# Substitutions in a minibinder against HisH

The target is the imidazole glycerol phosphate synthase subunit HisH from Oceanobacillus iheyensis.

Target sequence: MIAIIDYGAGNIKSLQFALDKLNKHSIVTTEAAEIKQADSIILPGVGAFKDAMEAIRQLQLDSVIQEEAQKGKPILGICLGMQLFYEQSLENGDWEGLGLLKGSIKRISGEVKVPHMGWNTLDIQQASPLFDSKLENPYVYFVHSYAVSSFEENTLLASSQYGQLIPAIVQKGNITGMQFHPEKSGEFGIELLKRYEEMIR

Starting binder sequence: NHFVDQMLRDAFQTFEDEFDYVLETASEEEIADLIYDVFMKFLNDLVEIMKNYPVDHDLLNYLHLRASGAYDAFLEAWYAR

Co-folded model of the target and the binder:
Amino acid sequence: MIAIIDYGAGNIKSLQFALDKLNKHSIVTTEAAEIKQADSIILPGVGAFKDAMEAIRQLQLDSVIQEEAQKGKPILGICLGMQLFYEQSLENGDWEGLGLLKGSIKRISGEVKVPHMGWNTLDIQQASPLFDSKLENPYVYFVHSYAVSSFEENTLLASSQYGQLIPAIVQKGNITGMQFHPEKSGEFGIELLKRYEEMIR
Amino acid sequence: NHFVDQMLRDAFQTFEDEFDYVLETASEEEIADLIYDVFMKFLNDLVEIMKNYPVDHDLLNYLHLRASGAYDAFLEAWYAR
């Protein structure tokens, strides 16, 4: 059972349906008991970092997420959900995140259009069961204005280039983040979800 | 350029035609799976075009957003039943 945390951050049904197509049973929930009983957690999200953290805290889910991650429960953060894992975001202020990963979030810089909206390729930085040695279609879909700017180098599995290096897949132990939307990235994105679910079994 | 822009628009027109056909004809039991297949086919068509041609990224992103919006709206209604 996969717990998808619905703290009010947009439409998560495409992710849920993608998991159904992979024969992975999921429940969309805000209930601590359901999150604690689940085999794994997905933290999704789009929108503002501050608003997401306020919503999570208002539901009293911040401590549940932190405790389950500390116990070694697999957790996947997608887009904003990945960024919420970090200690700090400078998105329109200075906001504290969940602190599961060391580092910070800053606005994408360089001479590029912001948001980073569209398809981009992944550059593999470390070997992982997530990646086939014969990786053929590396395109994934991004939509974000902020990115991880400070992080532990050994957590970086894959990056993209967009004005700057964009950490695209990060992993530390049971904590995994994907900055792009795998459920909106076609066949390659679905393969990443499939491999992730196989890896955490 | 104009040729590649037309390839993108044709892929999107195919998506719209198939999406509408499935909405009009599919059984309640099959409709969500068929809509998923239509959406994924469109996404894969976009990737194939990108691999072979320089694309107008603004147009591609606009069409992707429109298809994703239709797909998301369908799933929202479907899960509400």

All structures and effects on binding described here are computed predictions, not measurements.

1. Engagement of the target by the M40->Q mutant is predicted to intensify relative to the starting binder. In binder helix 2, M40 rests against target G186 and I190, whereas Q40 only grazes these two, E183 and E187. A polar amide may suit this partly charged patch better than methionine does. The mutant becomes the template, the best design so far, on which the next substitution is made and judged.

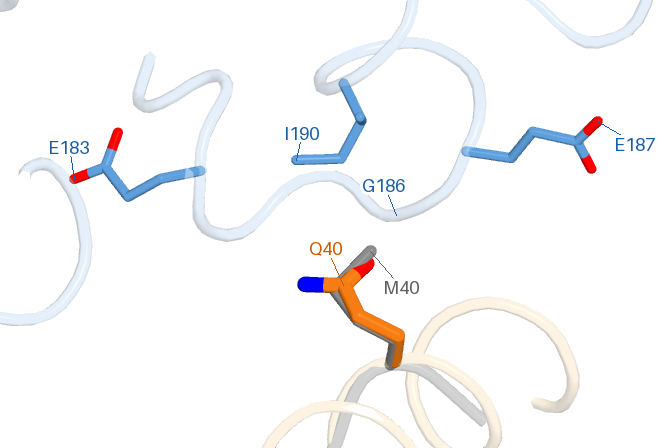
M40->Q beside target E183, G186, E187 and I190, with the old side chain in gray, the new one in orange and target residues in blue. Here and below, any dashes link polar atoms that lie close in one sampled model; a bond that most other predictions lack is treated as absent in the text.

2. D58->W is expected to weaken the complex greatly. D58, in binder helix 3, forms a salt bridge with target K113, while W58 finds no lasting partner. Trading a charge pair for a bulky ring with nothing to rest on probably accounts for the loss. The template keeps D58.

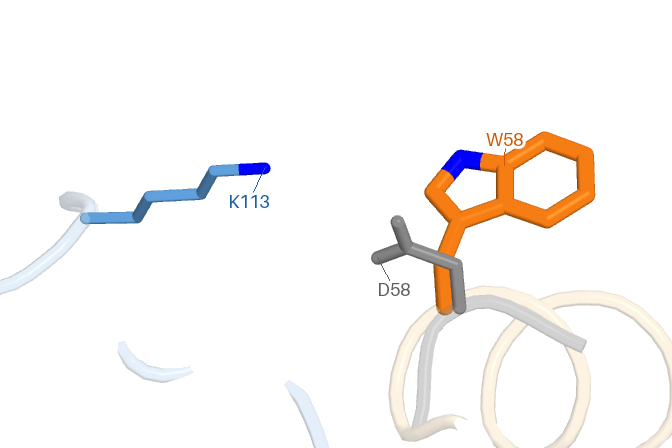
D58->W, shown with target K113.

3. After D72->E, the predicted affinity is lower. Either acid at this helix 3 position pairs with target K184, but contacts disappear elsewhere: binder F39 with target K184, binder L43 with target W119, and binder D58 with target K113. The extra methylene may preserve the local salt bridge at the cost of shifting the binder. D72 stays.

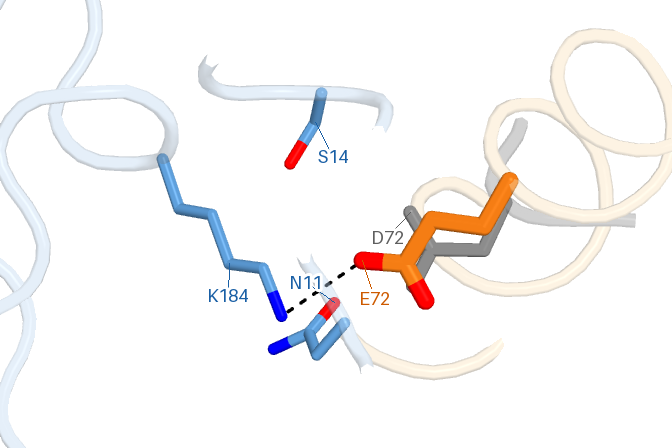
D72->E, shown with target N11, S14 and K184.

4. Versus the template, the N44->Q mutant is predicted to be a much weaker binder. N44 in helix 2 hydrogen-bonds to the backbone of target E187; Q44 keeps that bond and also leans against the residue. The contacts do not explain the drop, though the longer amide may fit the gap poorly. N44 is retained.

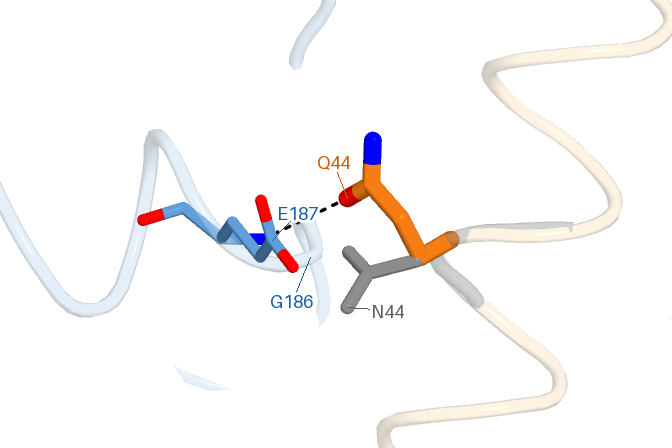
N44->Q, shown with target G186 and E187.

5. A32->G pushes modelled binding sharply downward. The methyl group of A32, in binder helix 2, sits against target F17, which glycine hardly reaches. Losing this small hydrophobic contact may matter, as may the tendency of glycine to destabilize a helix. The template is unchanged.

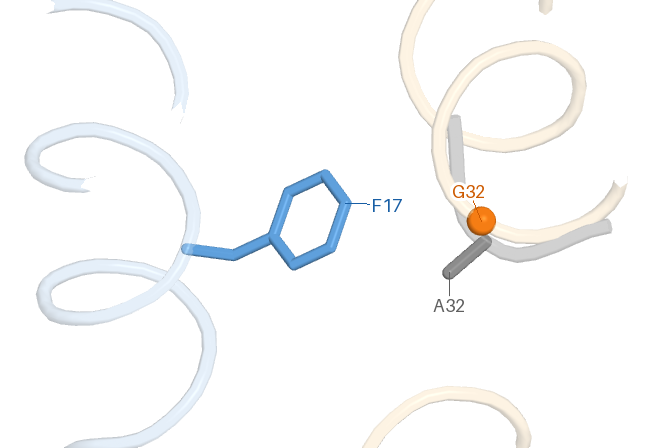
A32->G, shown with target F17.

6. In this model, H64->S appears to leave the binder little better or worse at binding the target. H64 in helix 3 lies against target W119 and Y141 and hydrogen-bonds to the K184 backbone. S64 replaces all this with a hydrogen bond to target W119, which perhaps offsets the missing ring. The substitution is not carried forward.

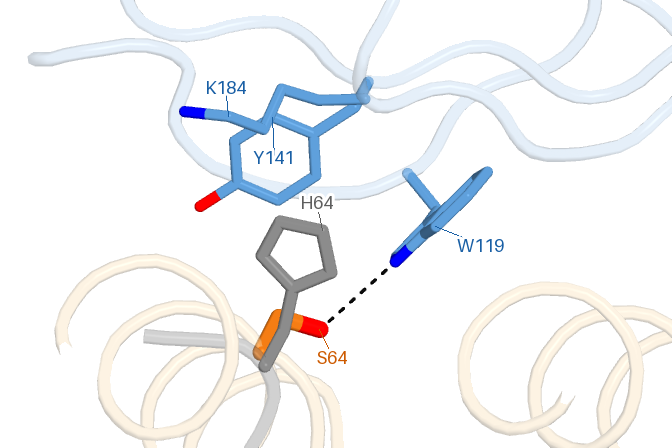
H64->S, shown with target W119, Y141 and K184.

7. Engagement of the target by the A73->D mutant is computed to intensify. Neither residue at this helix 3 position makes a stable contact with the target, so the contacts offer no explanation. An indirect effect of the added negative charge is possible. The template now carries M40->Q + A73->D.

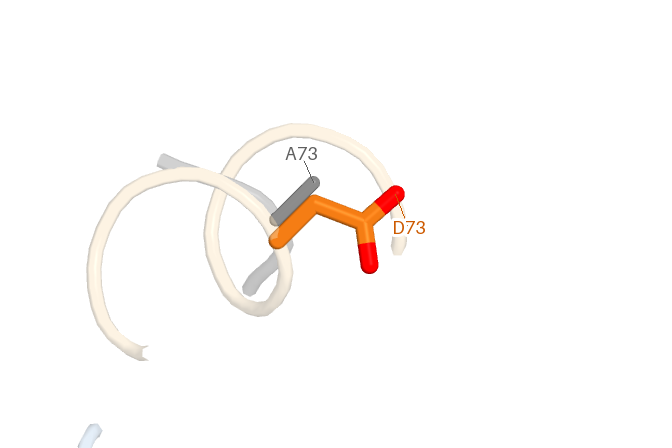
A73->D, with no target residue near enough to be drawn.

8. Q40->M is expected to weaken the complex substantially. Restoring the original helix 2 residue exchanges glutamine's light touch on target E183, G186, E187 and I190 for firmer contact with G186 and I190. This agrees with mutant 1, now with binder D73 present, and suggests that polarity counts for more here than snug packing. Q40 stays.

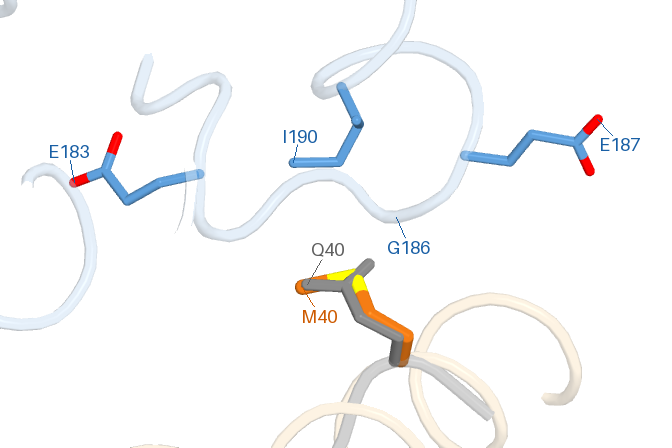
Q40->M, shown with target E183, G186, E187 and I190.

9. After S68->D, the predicted affinity is about the same. S68 in helix 3 already touches target K184, and D68 adds a salt bridge to it. Meanwhile, binder H64 moves its hydrogen bond from the target K184 backbone to W119, and binder Y71 loses contact with target S14. These changes may cancel the benefit of the new charge pair. The template keeps S68.

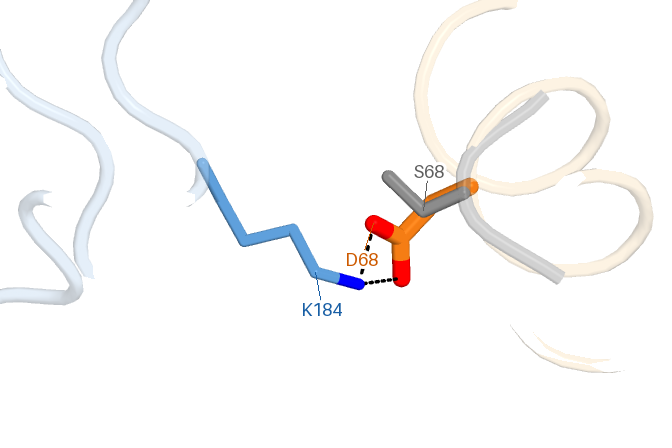
S68->D, shown with target K184.

10. Versus the template, the Y79->L mutant is modelled as a far weaker binder. Y79, near the end of helix 3, spans target K13, Q16 and F17 and hydrogen-bonds to D20. Leucine reaches only K13, presumably because it lacks both the broad ring and the hydroxyl needed to cover this helical stretch. Y79 is retained.

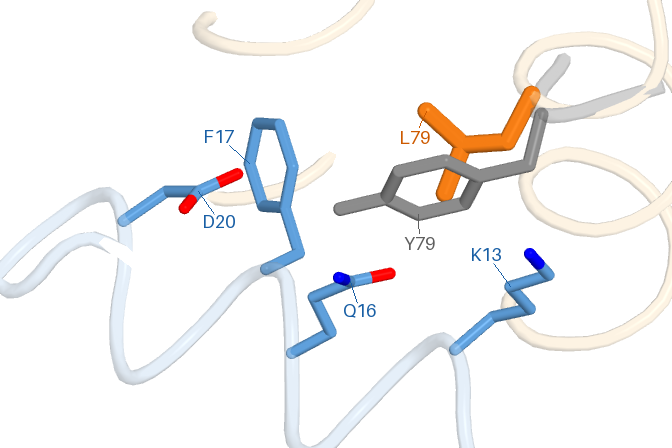
Y79->L, shown with target K13, Q16, F17 and D20.

11. D33->Q pushes predicted binding downward. The salt bridge between D33 in binder helix 2 and target K21 becomes a hydrogen bond from a neutral amide. Glutamine seems to give up the charge attraction without adding anything in return. D33 stays.

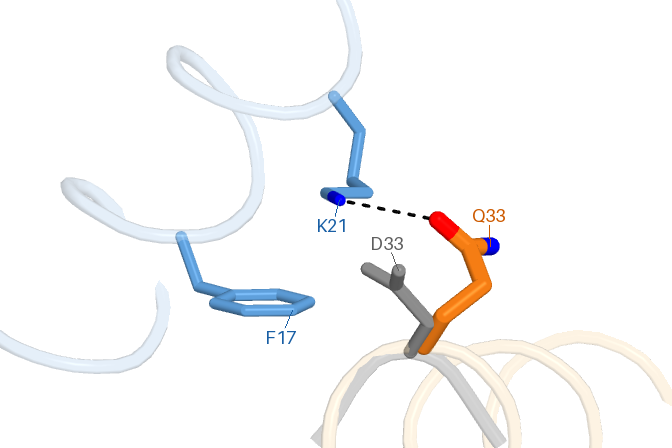
D33->Q, shown with target F17 and K21.

12. In this model, L65->I appears to leave the binder worse at binding the target. Both side chains only brush target M117 and Y141, so the contacts do not account for the difference. The beta-branched isoleucine may sit less comfortably in binder helix 3. The template keeps L65.

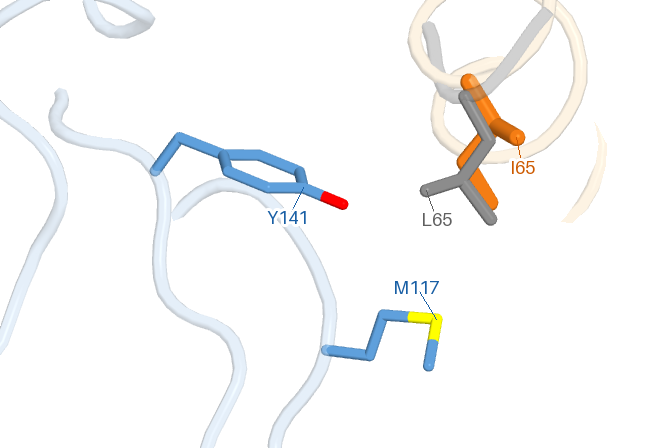
L65->I, shown with target M117 and Y141.

13. Engagement of the target by the D37->I mutant is predicted to remain roughly unchanged. D37 in helix 2 makes only glancing contact with target K21, and I37 has no consistent partner. This peripheral location may be why such different side chains fare alike. The substitution is not adopted.

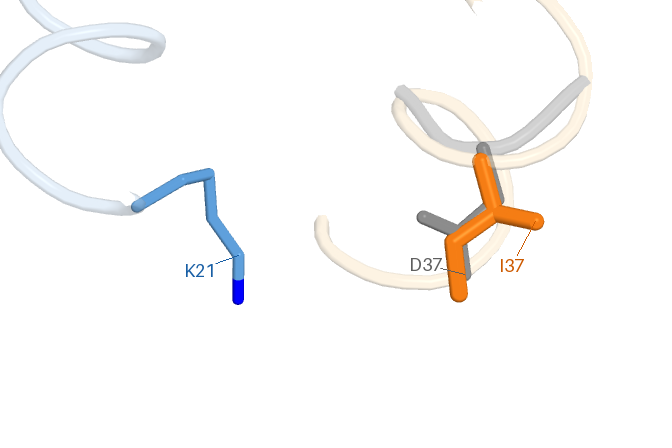
D37->I, shown with target K21.

14. D33->Y is expected to leave the complex about as strong as before. The salt bridge from this helix 2 position to target K21 is lost, but the tyrosine ring lies across target F17 and K21, and binder D37 takes over the charge pairing with K21. Such compensation, not seen with glutamine, could explain why tyrosine is tolerated. The template still keeps D33.

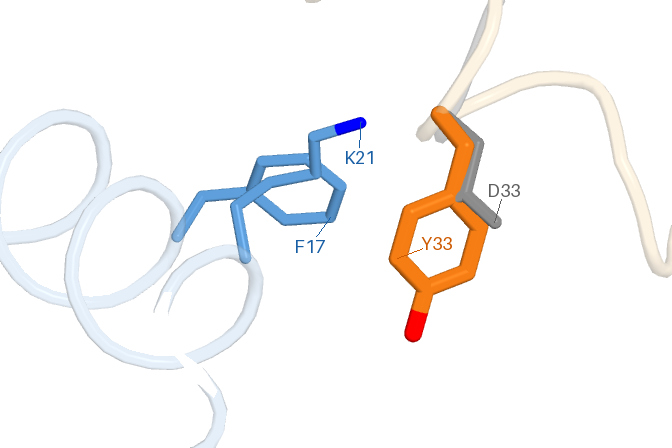
D33->Y, shown with target F17 and K21.

15. After H64->F, the computed affinity is higher. F64 in helix 3 keeps the contacts with target W119 and Y141 but cannot hydrogen-bond to the K184 backbone. Elsewhere, binder S68 gains a hydrogen bond to target K184, and the backbone of binder M50 gains one to target Y139. Since serine roughly matches histidine, the gain may reflect a more hydrophobic ring among aromatic neighbors, or these new bonds, more than size alone. F64 joins the template.

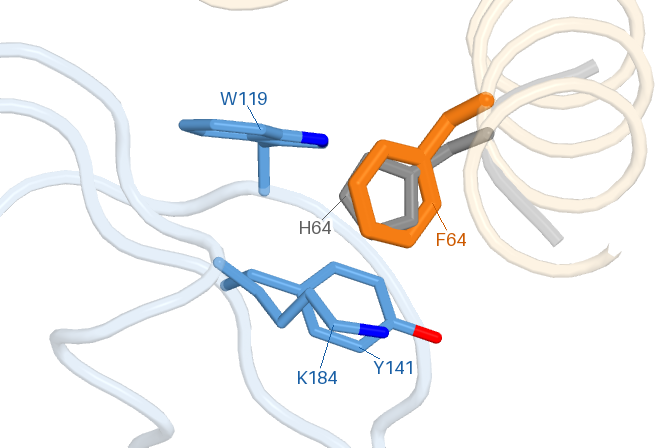
H64->F, shown with target W119, Y141 and K184.

16. Versus the template, the Q40->H mutant is predicted to be about as good a binder. In the current template, Q40 in helix 2 rests on target I190, and histidine does likewise. Both are polar, which fits the idea that this site prefers a polar group to methionine. Q40 remains.

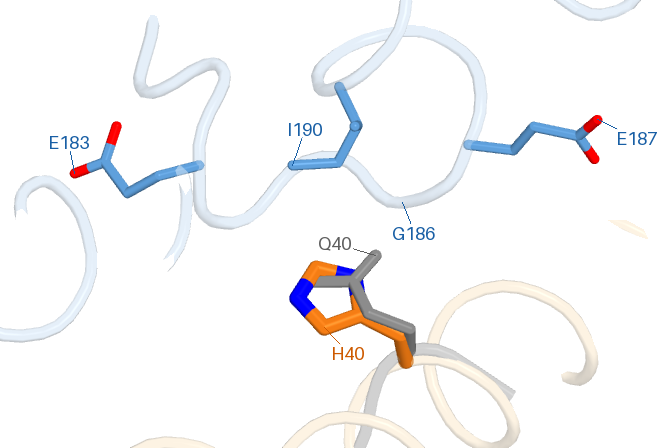
Q40->H, shown with target E183, G186, E187 and I190.

17. L43->R pushes modelled binding steeply downward. Arginine keeps this helix 2 position in contact with target W119, K184 and G186 and adds a hydrogen bond to the E183 backbone, while binder Q40 gains contact with target G186. However, binder F39 parts from target K184, and target Y139 loses its hydrogen bond to binder M50 and its contact with binder K51. A long, positive side chain beside the target lysine probably disturbs the surrounding fit. L43 stays.

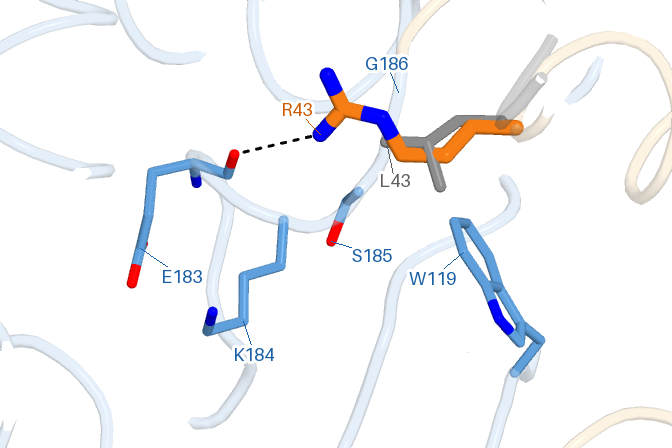
L43->R, shown with target W119, E183, K184, S185 and G186.

18. In this model, D72->I appears to leave the binder far worse at binding the target. D72 in helix 3 forms a salt bridge with target K184, which isoleucine cannot do. The mutant cannot be placed reliably on the target, so its contacts are unknown and the missing charge is only a likely cause. The template keeps D72.

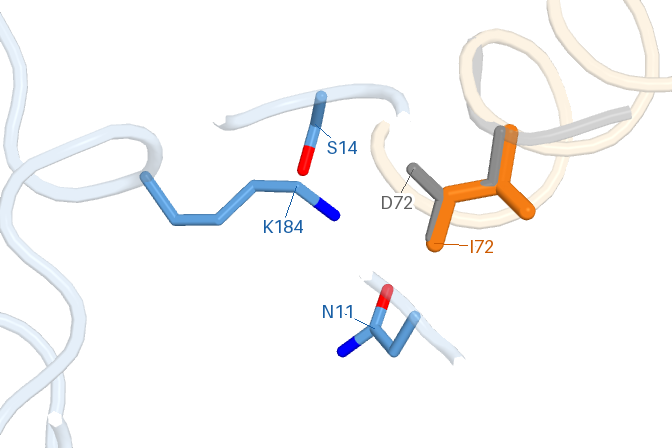
D72->I laid onto the template's pose, shown with target N11, S14 and K184.

The best design overall carries M40->Q + H64->F + A73->D. It is predicted to bind far better than the starting binder, and its interface is modelled with confidence.

Final binder sequence: NHFVDQMLRDAFQTFEDEFDYVLETASEEEIADLIYDVFQKFLNDLVEIMKNYPVDHDLLNYLFLRASGAYDDFLEAWYAR

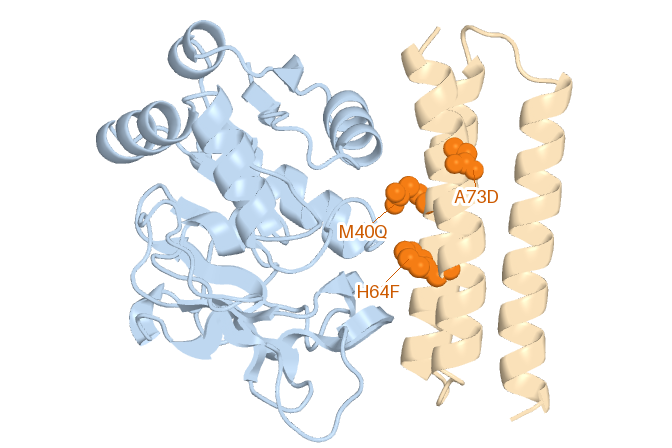
The whole final complex, with the target in pale blue, the binder in pale orange and the side chains of M40->Q + H64->F + A73->D as orange spheres.

Against this target, the predictions favor a binder whose helices 2 and 3 cover three patches. At target W119, Y139 and Y141, they favor hydrophobic side chains, supplied by binder L43, V47, M50, L60 and F64. Phenylalanine is the best residue tried at binder position 64, while arginine at 43 and isoleucine at nearby 65 are best avoided.

Around target K184, E187 and I190, they favor polar groups of the right length: aspartate at binder position 72, asparagine at 44, and glutamine or histidine at 40. Lengthening binder D72 or N44 lowers predicted binding even though the local bond survives, and isoleucine at 72 or methionine at 40 is strongly disfavored. Aspartate at binder position 73 helps without a lasting target contact.

Along the target helix from K13 to K21, they favor alanine over glycine at binder position 32 and tyrosine over leucine at 79, both covering target F17. Binder position 33 accepts aspartate or tyrosine, each leaving target K21 paired with an acid, but fares worse with glutamine. Outside these patches, the predictions strongly prefer aspartate to tryptophan at binder position 58, although its salt bridge to target K113 is absent from the final model.